# Side-chain changes in a minibinder against *Helicobacter pylori* alpha-1,2-fucosyltransferase

The starting design was a helical minibinder of 80 residues, which could not be placed with confidence on its target, alpha-1,2-fucosyltransferase from *Helicobacter pylori*. All structures and changes in binding described here were computed, and none was checked by experiment.

Target sequence: MAFKVVQICGGLGNQMFQYAFAKSLQKHLNTPVLLDTTSFDWSHRKMQLELFPIDLPYASEKEIAMAKMQHLPKLVRNVLKRMGFDRVSQEIVFEYEPKLLKPSRLTYFYGYFQDPRYFDAISSLIKQTFTLPPPPRKWK

Starting design: MSRRRRRRRRRRRRFEEEYENLREWIEEQIDRASGAARRLWERVLDEVDEIYAQQDEEGEEETFQFFVSLRRMLEILAGE

Modelled complex:
């Protein structure tokens, strides 16, 4: 049974975008998606998504290692990566990549995913999860 | 003034403006809210203030991106 893992890191806004991507990934692929919250073990930032009624489970250390191919010997992992069989997303350069939401061999996702197009198809679900009042107009 | 120093000053001004605007917006939400919603906004404000206090000159860019990302998400949720 395949599953995917999305990293949660940074401040609350980053965490909200990363969750929205992860939920969209689950819905597009009909695949279990787990959250890797281990970045907060060594960060000044805190995991704050639980202020909201989020609906994705947290990944165990074993699930994270499997998703990152770290269950394989390092030499084997490096050979597979050189052959183009890497399962970890490439570093994201703040651009929308719609292929990330399509079926692929990727199982671990790094990125901030700060583009609303990642969750357009489920925008009402995301808005419902993050029910907050609108910002003041002078903000703009 | 050198080109490097001018870029640094511009970045500092934008960082402080983003923090102050975000802070004011959150304070308005606190004033309008009660119960669980008010407590939520108070926790958000505490996080914003804590980040501002902890991330001085060396952490300014990372902190700016946190403030920008939160503002962007809030704008999307508002439907603007």
């Amino acid at each position: 049974m395949a599953f995917k893992v999305v990293q949660i890191c940074g401040g609350l806004g980053n965490q909200m975008f990363q969750y929205a991507f992860a939920k969209s990934l689950q819905k597009h692929l009909n695949t279990p998606v787990l959250l890797d919250t281990t970045s907060f073990d060594w960060s000044h930032r805190k995991m704050q998504l639980e202020l909201f009624p989020i609906d994705l489970p947290y990944a165990s250390e074993k699930e994270i290692a499997m998703a990152k191919m770290q269950h394989l010997p390092k030499l084997v992992r490096n050979v597979l990566k050189r052959m183009g069989f890497d399962r970890v997303s490439q570093e994201i350069v703040f651009e929308y990549e719609p292929k990330l939401l399509k079926p692929s061999r990727l199982t671990y996702f790094y990125g901030y995913f700060q583009d609303p197009r990642y969750f357009d198809a489920i925008s009402s679900l995301i808005k419902q999860t993050f029910t907050l009042p609108p910002p003041p107009r002078k903000w703009k | 003034m050198s080109r490097r120093r001018r870029r640094r000053r511009r970045r500092r001004r934008r960082f402080e403006e983003e923090y102050e605007n975000l802070r004011e917006w959150i304070e308005e939400q606190i004033d309008r809210a009660s119960g669980a919603a008010r407590r939520l906004w108070e926790r958000v404000l505490d996080e914003v203030d804590e980040i501002y206090a902890q991330q001085d000159e060396e952490g300014e860019e990372e902190t700016f991106q946190f403030f920008v990302s939160l503002r962007r998400m809030l704008e999307i949720l508002a439907g603007e």

Each design was made by mutating the running best, initially the starting design, and was compared with it. All mutated positions belong to the binder.

## Helices 2, 3 and 4 of the binder

The first design changed E to D at position 62 and L to I at position 70, both in helix 4, and was predicted to bind more weakly. One mutation shortened an acidic side chain, and the other moved a hydrophobic branch closer to the backbone. Neither design had a reliable placement from which to explain the decline.

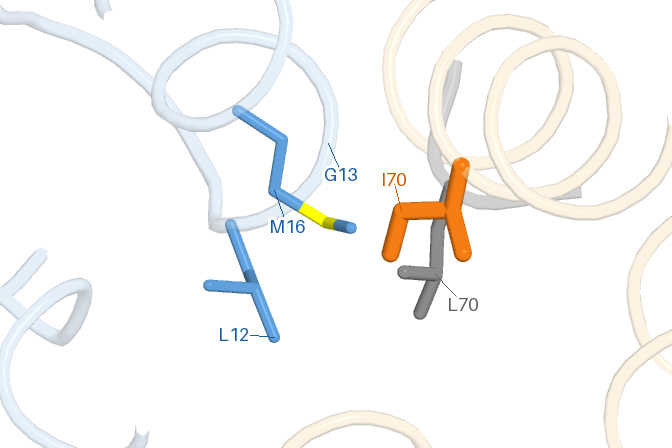
L to I at binder position 70 is shown with target L12, G13 and M16, with the old side chain in gray, the new one in orange and target residues in blue. The close-ups each come from a single predicted structure, whose polar contacts are dashed; the description keeps to bonds found in a majority of the models.

Changing N to S at position 21 in helix 2, with L to K at position 74 and I to L at position 76 in helix 4, was predicted to diminish binding. The lysine put a charge in place of a hydrophobic group, but the placement remained uncertain and no contact could be blamed.

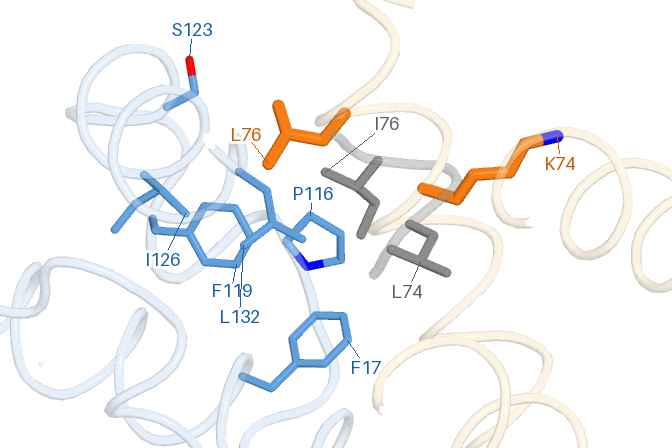
I to L at position 76 and L to K at position 74 are shown with target F17, P116, F119 and I126.

Q to D at position 29 in helix 2 and R to M at position 43 in helix 3 left predicted binding about the same. The binder became more negative without finding a dependable orientation, and the pair was set aside.

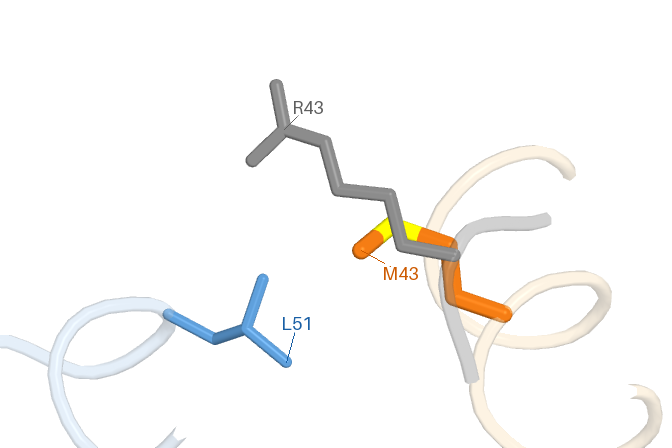
R to M at position 43 is shown with target L51.

A design with I to R at position 76 and L to F at position 77 was predicted to bind more weakly. Aliphatic neighbors in helix 4 had given way to a charge and an aromatic ring, again with no trustworthy contacts to interpret. The starting design remained the running best.

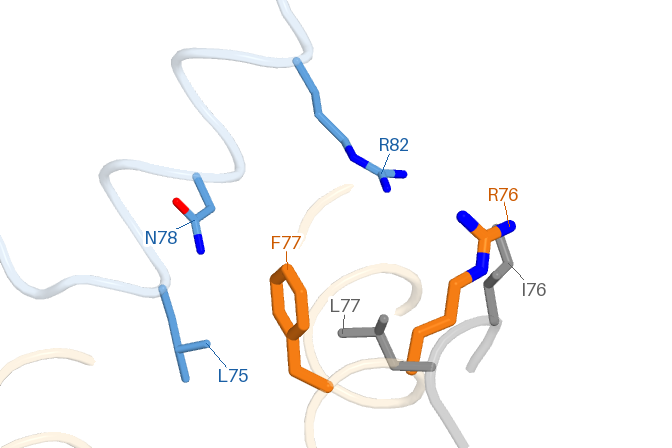
L to F at position 77 and I to R at position 76 are shown with target L75, N78 and R82, with the old binder laid onto the new pose.

## The middle of helix 4 and its neighbors

R to Y at position 4 in helix 1, together with F to Y at position 66 in helix 4, was predicted to boost binding greatly. The binder now had a well-defined position. Y66 lay against target G11, L12 and R45 and formed a hydrogen bond with target Q48, whereas Y4 made no lasting contact. The added hydroxyl at position 66 plausibly helped to orient the helix, although the mutations were not tested apart. This design became the running best.

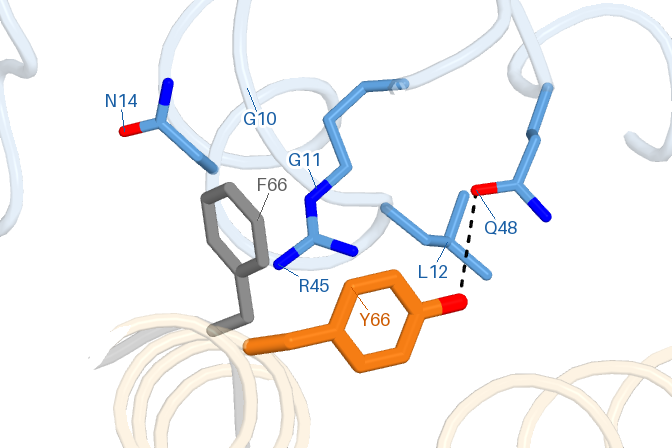
F to Y at position 66 is shown with target G11, L12, R45 and Q48.

The next design changed Y to F at position 66 and S to G at position 69, and was predicted to bind far more weakly. Its placement was uncertain despite the retained Y4. Y66 had been bonded to target Q48, while S69 had rested on target G13 and hydrogen-bonded to the backbone of target N14. Both hydroxyls were now gone, and glycine also tends to destabilize helices, so either mutation could have been responsible.

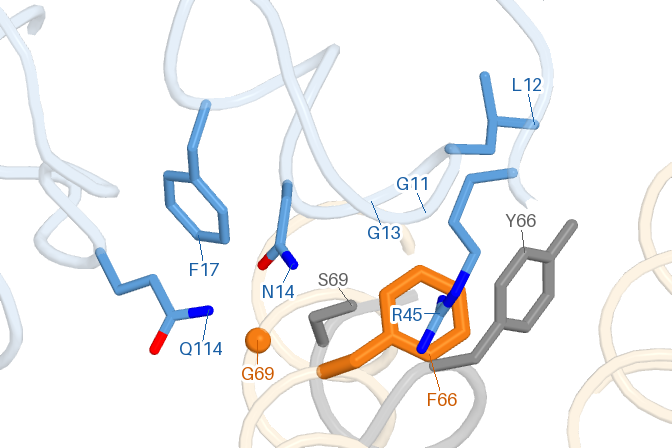
Y to F at position 66 and S to G at position 69 are shown with target G11, L12, G13, N14 and R45.

Binding was predicted to diminish sharply with L to F at position 40 in helix 3 and M to Q at position 73 in helix 4. L40 had nestled against target L51 and F52, and M73 against target M16, F17 and F119. The variant could no longer be positioned reliably. A rigid ring may have crowded the first patch, or a polar amide may have been ill suited to the second.

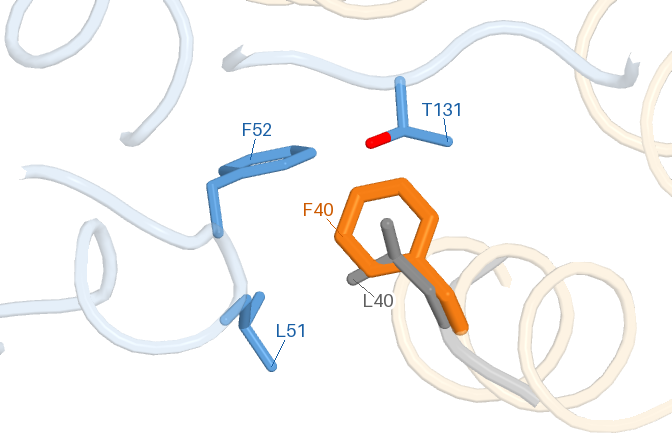
L to F at position 40 is shown with target L51, F52 and T131, with the variant laid onto the earlier design's pose.

With I to N at position 51 in helix 3 and L to F at position 70, the binder was predicted to bind much more weakly. I51 had only grazed target R45, whereas N51 hydrogen-bonded to it. F70 kept the leucine's contacts with target L12 and G13 and also reached target M16. These gains did not explain the outcome, though the ring may have been too bulky so close to the target backbone.

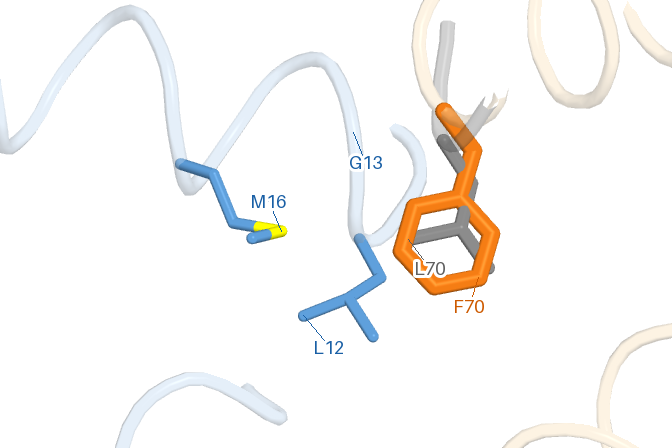
L to F at position 70 is shown with target L12, G13 and M16.

## The ends of helix 4 and the polar side chains

E to Q at position 62 and L to I at position 77, near opposite ends of helix 4, were predicted to diminish binding. The neutral Q62 lost the glutamate's faint contact with target R45. L77 had lain against target K127 and F130, but I77 kept only F130, and the binder shifted on the target. Either loss might have loosened the fit, and the running best was unchanged.

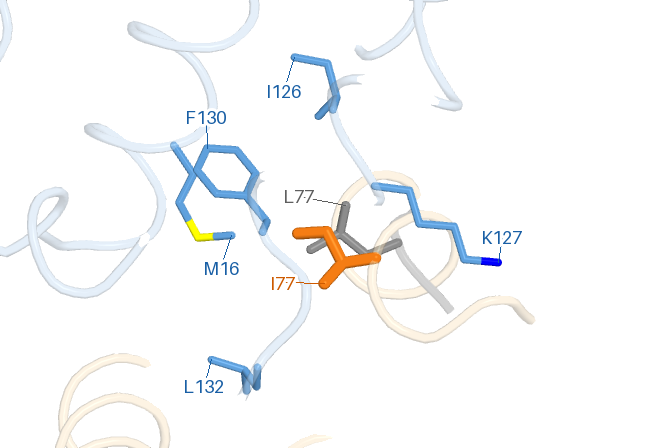
L to I at position 77 is shown with target M16, I126, K127, F130 and L132.

The design carrying E to Q at position 47 in helix 3 and L to G at position 70 was predicted to bind far more weakly. E47 had formed a salt bridge with target K46 and a hydrogen bond with target Q48, while L70 had covered target L12 and G13. The mutations removed a charge and an entire hydrophobic side chain, and no reliable arrangement of the complex survived.

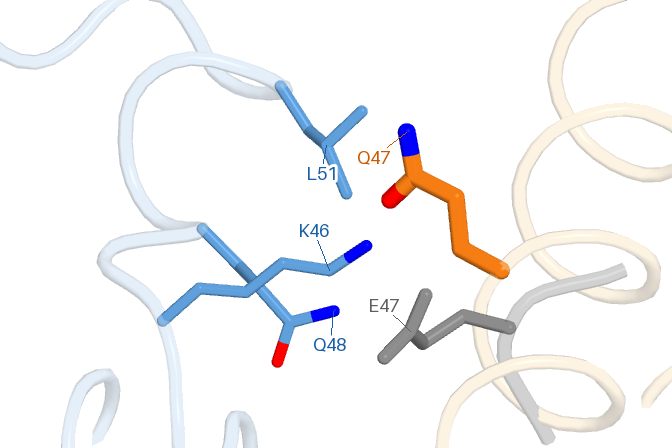
E to Q at position 47 is shown with target K46, Q48 and L51, with the variant laid onto the earlier design's pose.

I to E at position 51, Q to D at position 65 in helix 4 and L to V at position 77 were together predicted to boost binding. E51 turned a glancing contact with target R45 into a salt bridge, while position 65 stayed clear of the target. The smaller V77 kept target K127 but gave up target F130, which binder M73 now reached. Charge pairing and repacking could both have contributed, and all three mutations were carried forward.

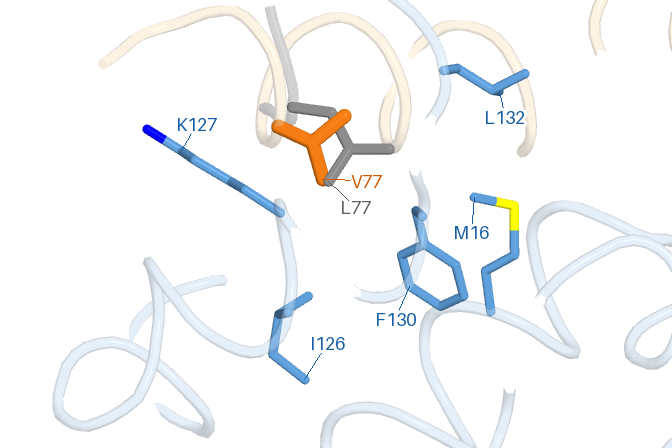
L to V at position 77 is shown with target M16, I126, K127, F130 and L132.

Predicted binding was essentially unchanged by Q to Y at position 29 and R to M at position 72 in helix 4. Y29 extended the glutamine's contact with target P133 to target L132 and P134. M72 stayed against target F17 but lost the arginine's hydrogen bonds to target Q114. Elsewhere, binder W41 engaged target F52 and the backbone of target T131, and binder V77 reached target L132. Gains and losses may have cancelled, and the pair was not kept.

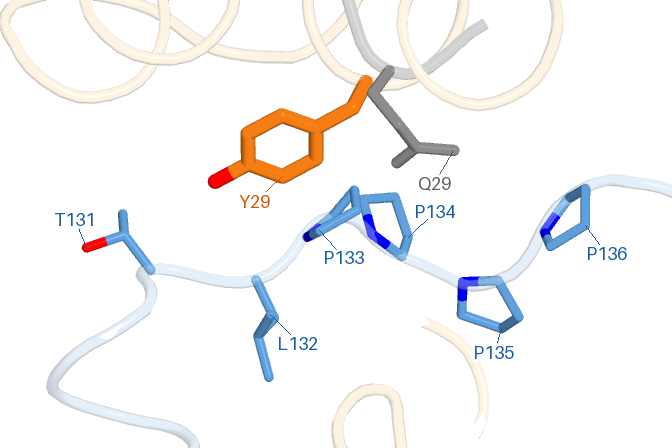
Q to Y at position 29 is shown with target T131, L132, P133 and P134.

## Positions 66 to 70 and the periphery

A design with R to F at position 3 in helix 1 and S to T at position 69 was predicted to bind more tightly. Position 3 had no persistent target contact before or after. S69 had lain against target G13, and T69 added contacts with target N14 and F17. Its extra methyl group probably filled a small gap, though an indirect effect of F3 could not be excluded. This became the running best.

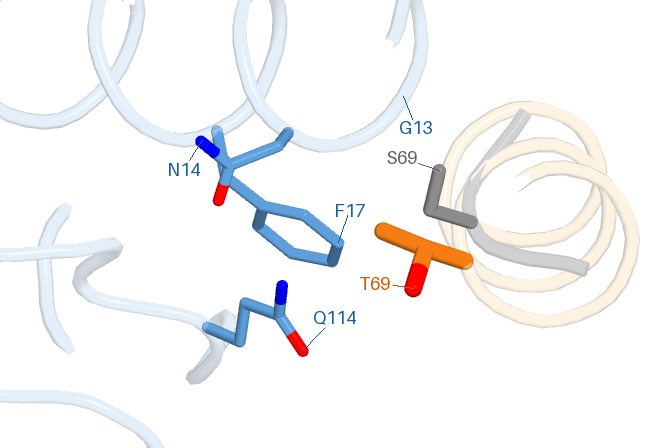
S to T at position 69 is shown with target G13, N14, F17 and Q114.

Y to V at position 66 with L to Q at position 70 was predicted to diminish binding severely, and left the binder's location unresolved. Valine had neither the ring that had covered target G11 and L12 nor the hydroxyl that had bonded to target Q48. Glutamine brought a polar group to the site where leucine had met target L12 and G13.

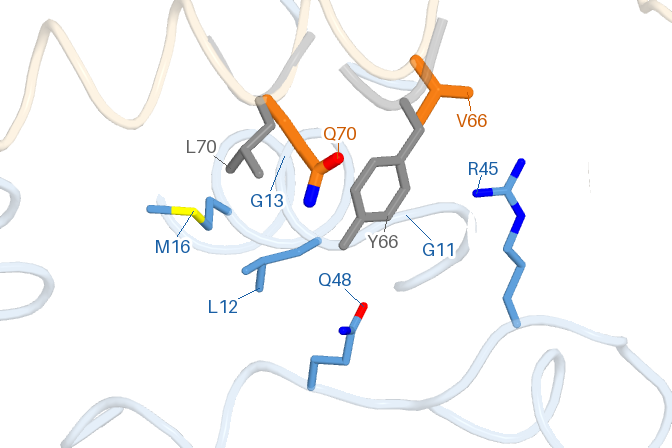
Y to V at position 66 and L to Q at position 70 are shown with target G11, L12, G13, R45 and Q48.

When E to V at position 50 in helix 3 accompanied L to N at position 70, the design was predicted to bind far more weakly. It also lacked a dependable placement. Valine could not preserve the salt bridge from E50 to target K46, and asparagine was probably a poor substitute for leucine against target L12 and G13.

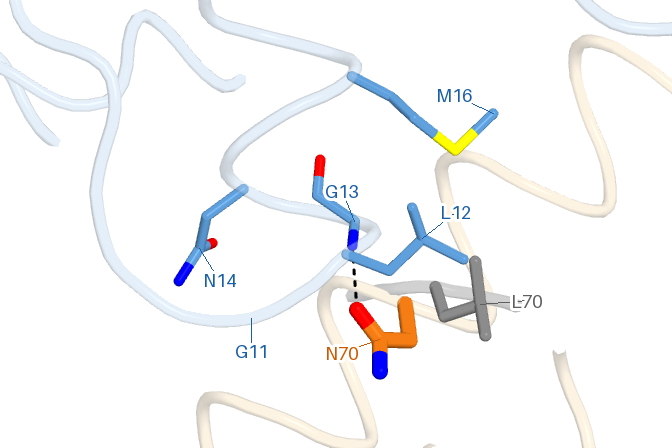
L to N at position 70 is shown with target G11, L12, G13, N14 and M16.

E to L at position 47 and G to P at position 79, in the terminal loop, were predicted to boost binding. L47 leaned against target Q48, giving up the glutamate's hydrogen bond to it and salt bridge with target K46. Binder E50 also lost its bridge to K46, and P79 dropped the glycine's slight contact with target K127. The contacts did not explain the gain, although leucine favors helices and proline may have stiffened the tail. Both mutations were kept. Since the K46 bridges proved dispensable here, position 70 was the likelier cause of the earlier declines involving positions 47 and 50.

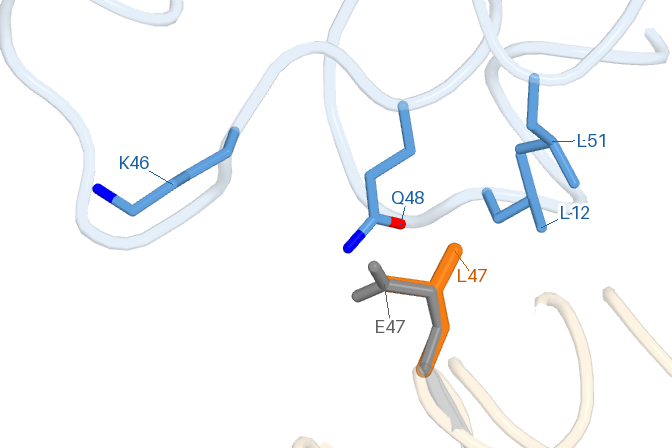
E to L at position 47 is shown with target L12, K46, Q48 and L51.

## The interface as a whole

This last design was the best overall. It had a confidently modelled interface and was predicted to bind far more tightly than the starting design.

Final design: MSFYRRRRRRRRRRFEEEYENLREWIEEQIDRASGAARRLWERVLDLVDEEYAQQDEEGEEETFDYFVTLRRMLEIVAPE

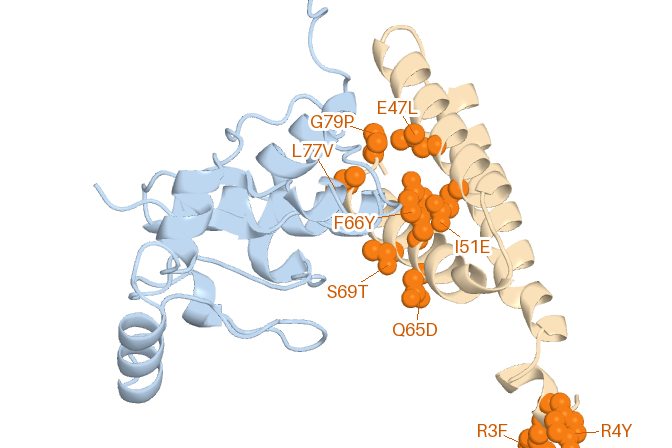
The final complex is shown with the target in pale blue, the binder in pale orange and the side chains that differ from the start as orange spheres.

The predictions favored a largely hydrophobic face on helix 4, though every design combined mutations and single-position preferences remained inferences. At its center were tyrosine at position 66, bonding to target Q48, a small threonine at position 69 against target G13, N14 and F17, and leucine at position 70 against target L12 and G13. Farther along, M73, L74, I76 and V77 covered the patch that includes target M16, F17, F119 and F130, while R72 bonded to the backbone of target Q114. Helix 3 supplied A36 and L40 against the surface formed by target L51, F52 and T131 to P133, L47 against target Q48, and an acidic E51 opposite target R45.

The predictions argued most consistently against replacing L70, since every design that did so, with a smaller, larger, polar or differently branched residue, was predicted to bind more weakly. They also disfavored losing the tyrosine at position 66 and, less certainly, glycine at position 69, an aromatic ring at position 40 and polar or charged residues at positions 73, 74 and 76. Salt bridges to target K46 appeared optional, and additional contacts alone did not ensure tighter predicted binding.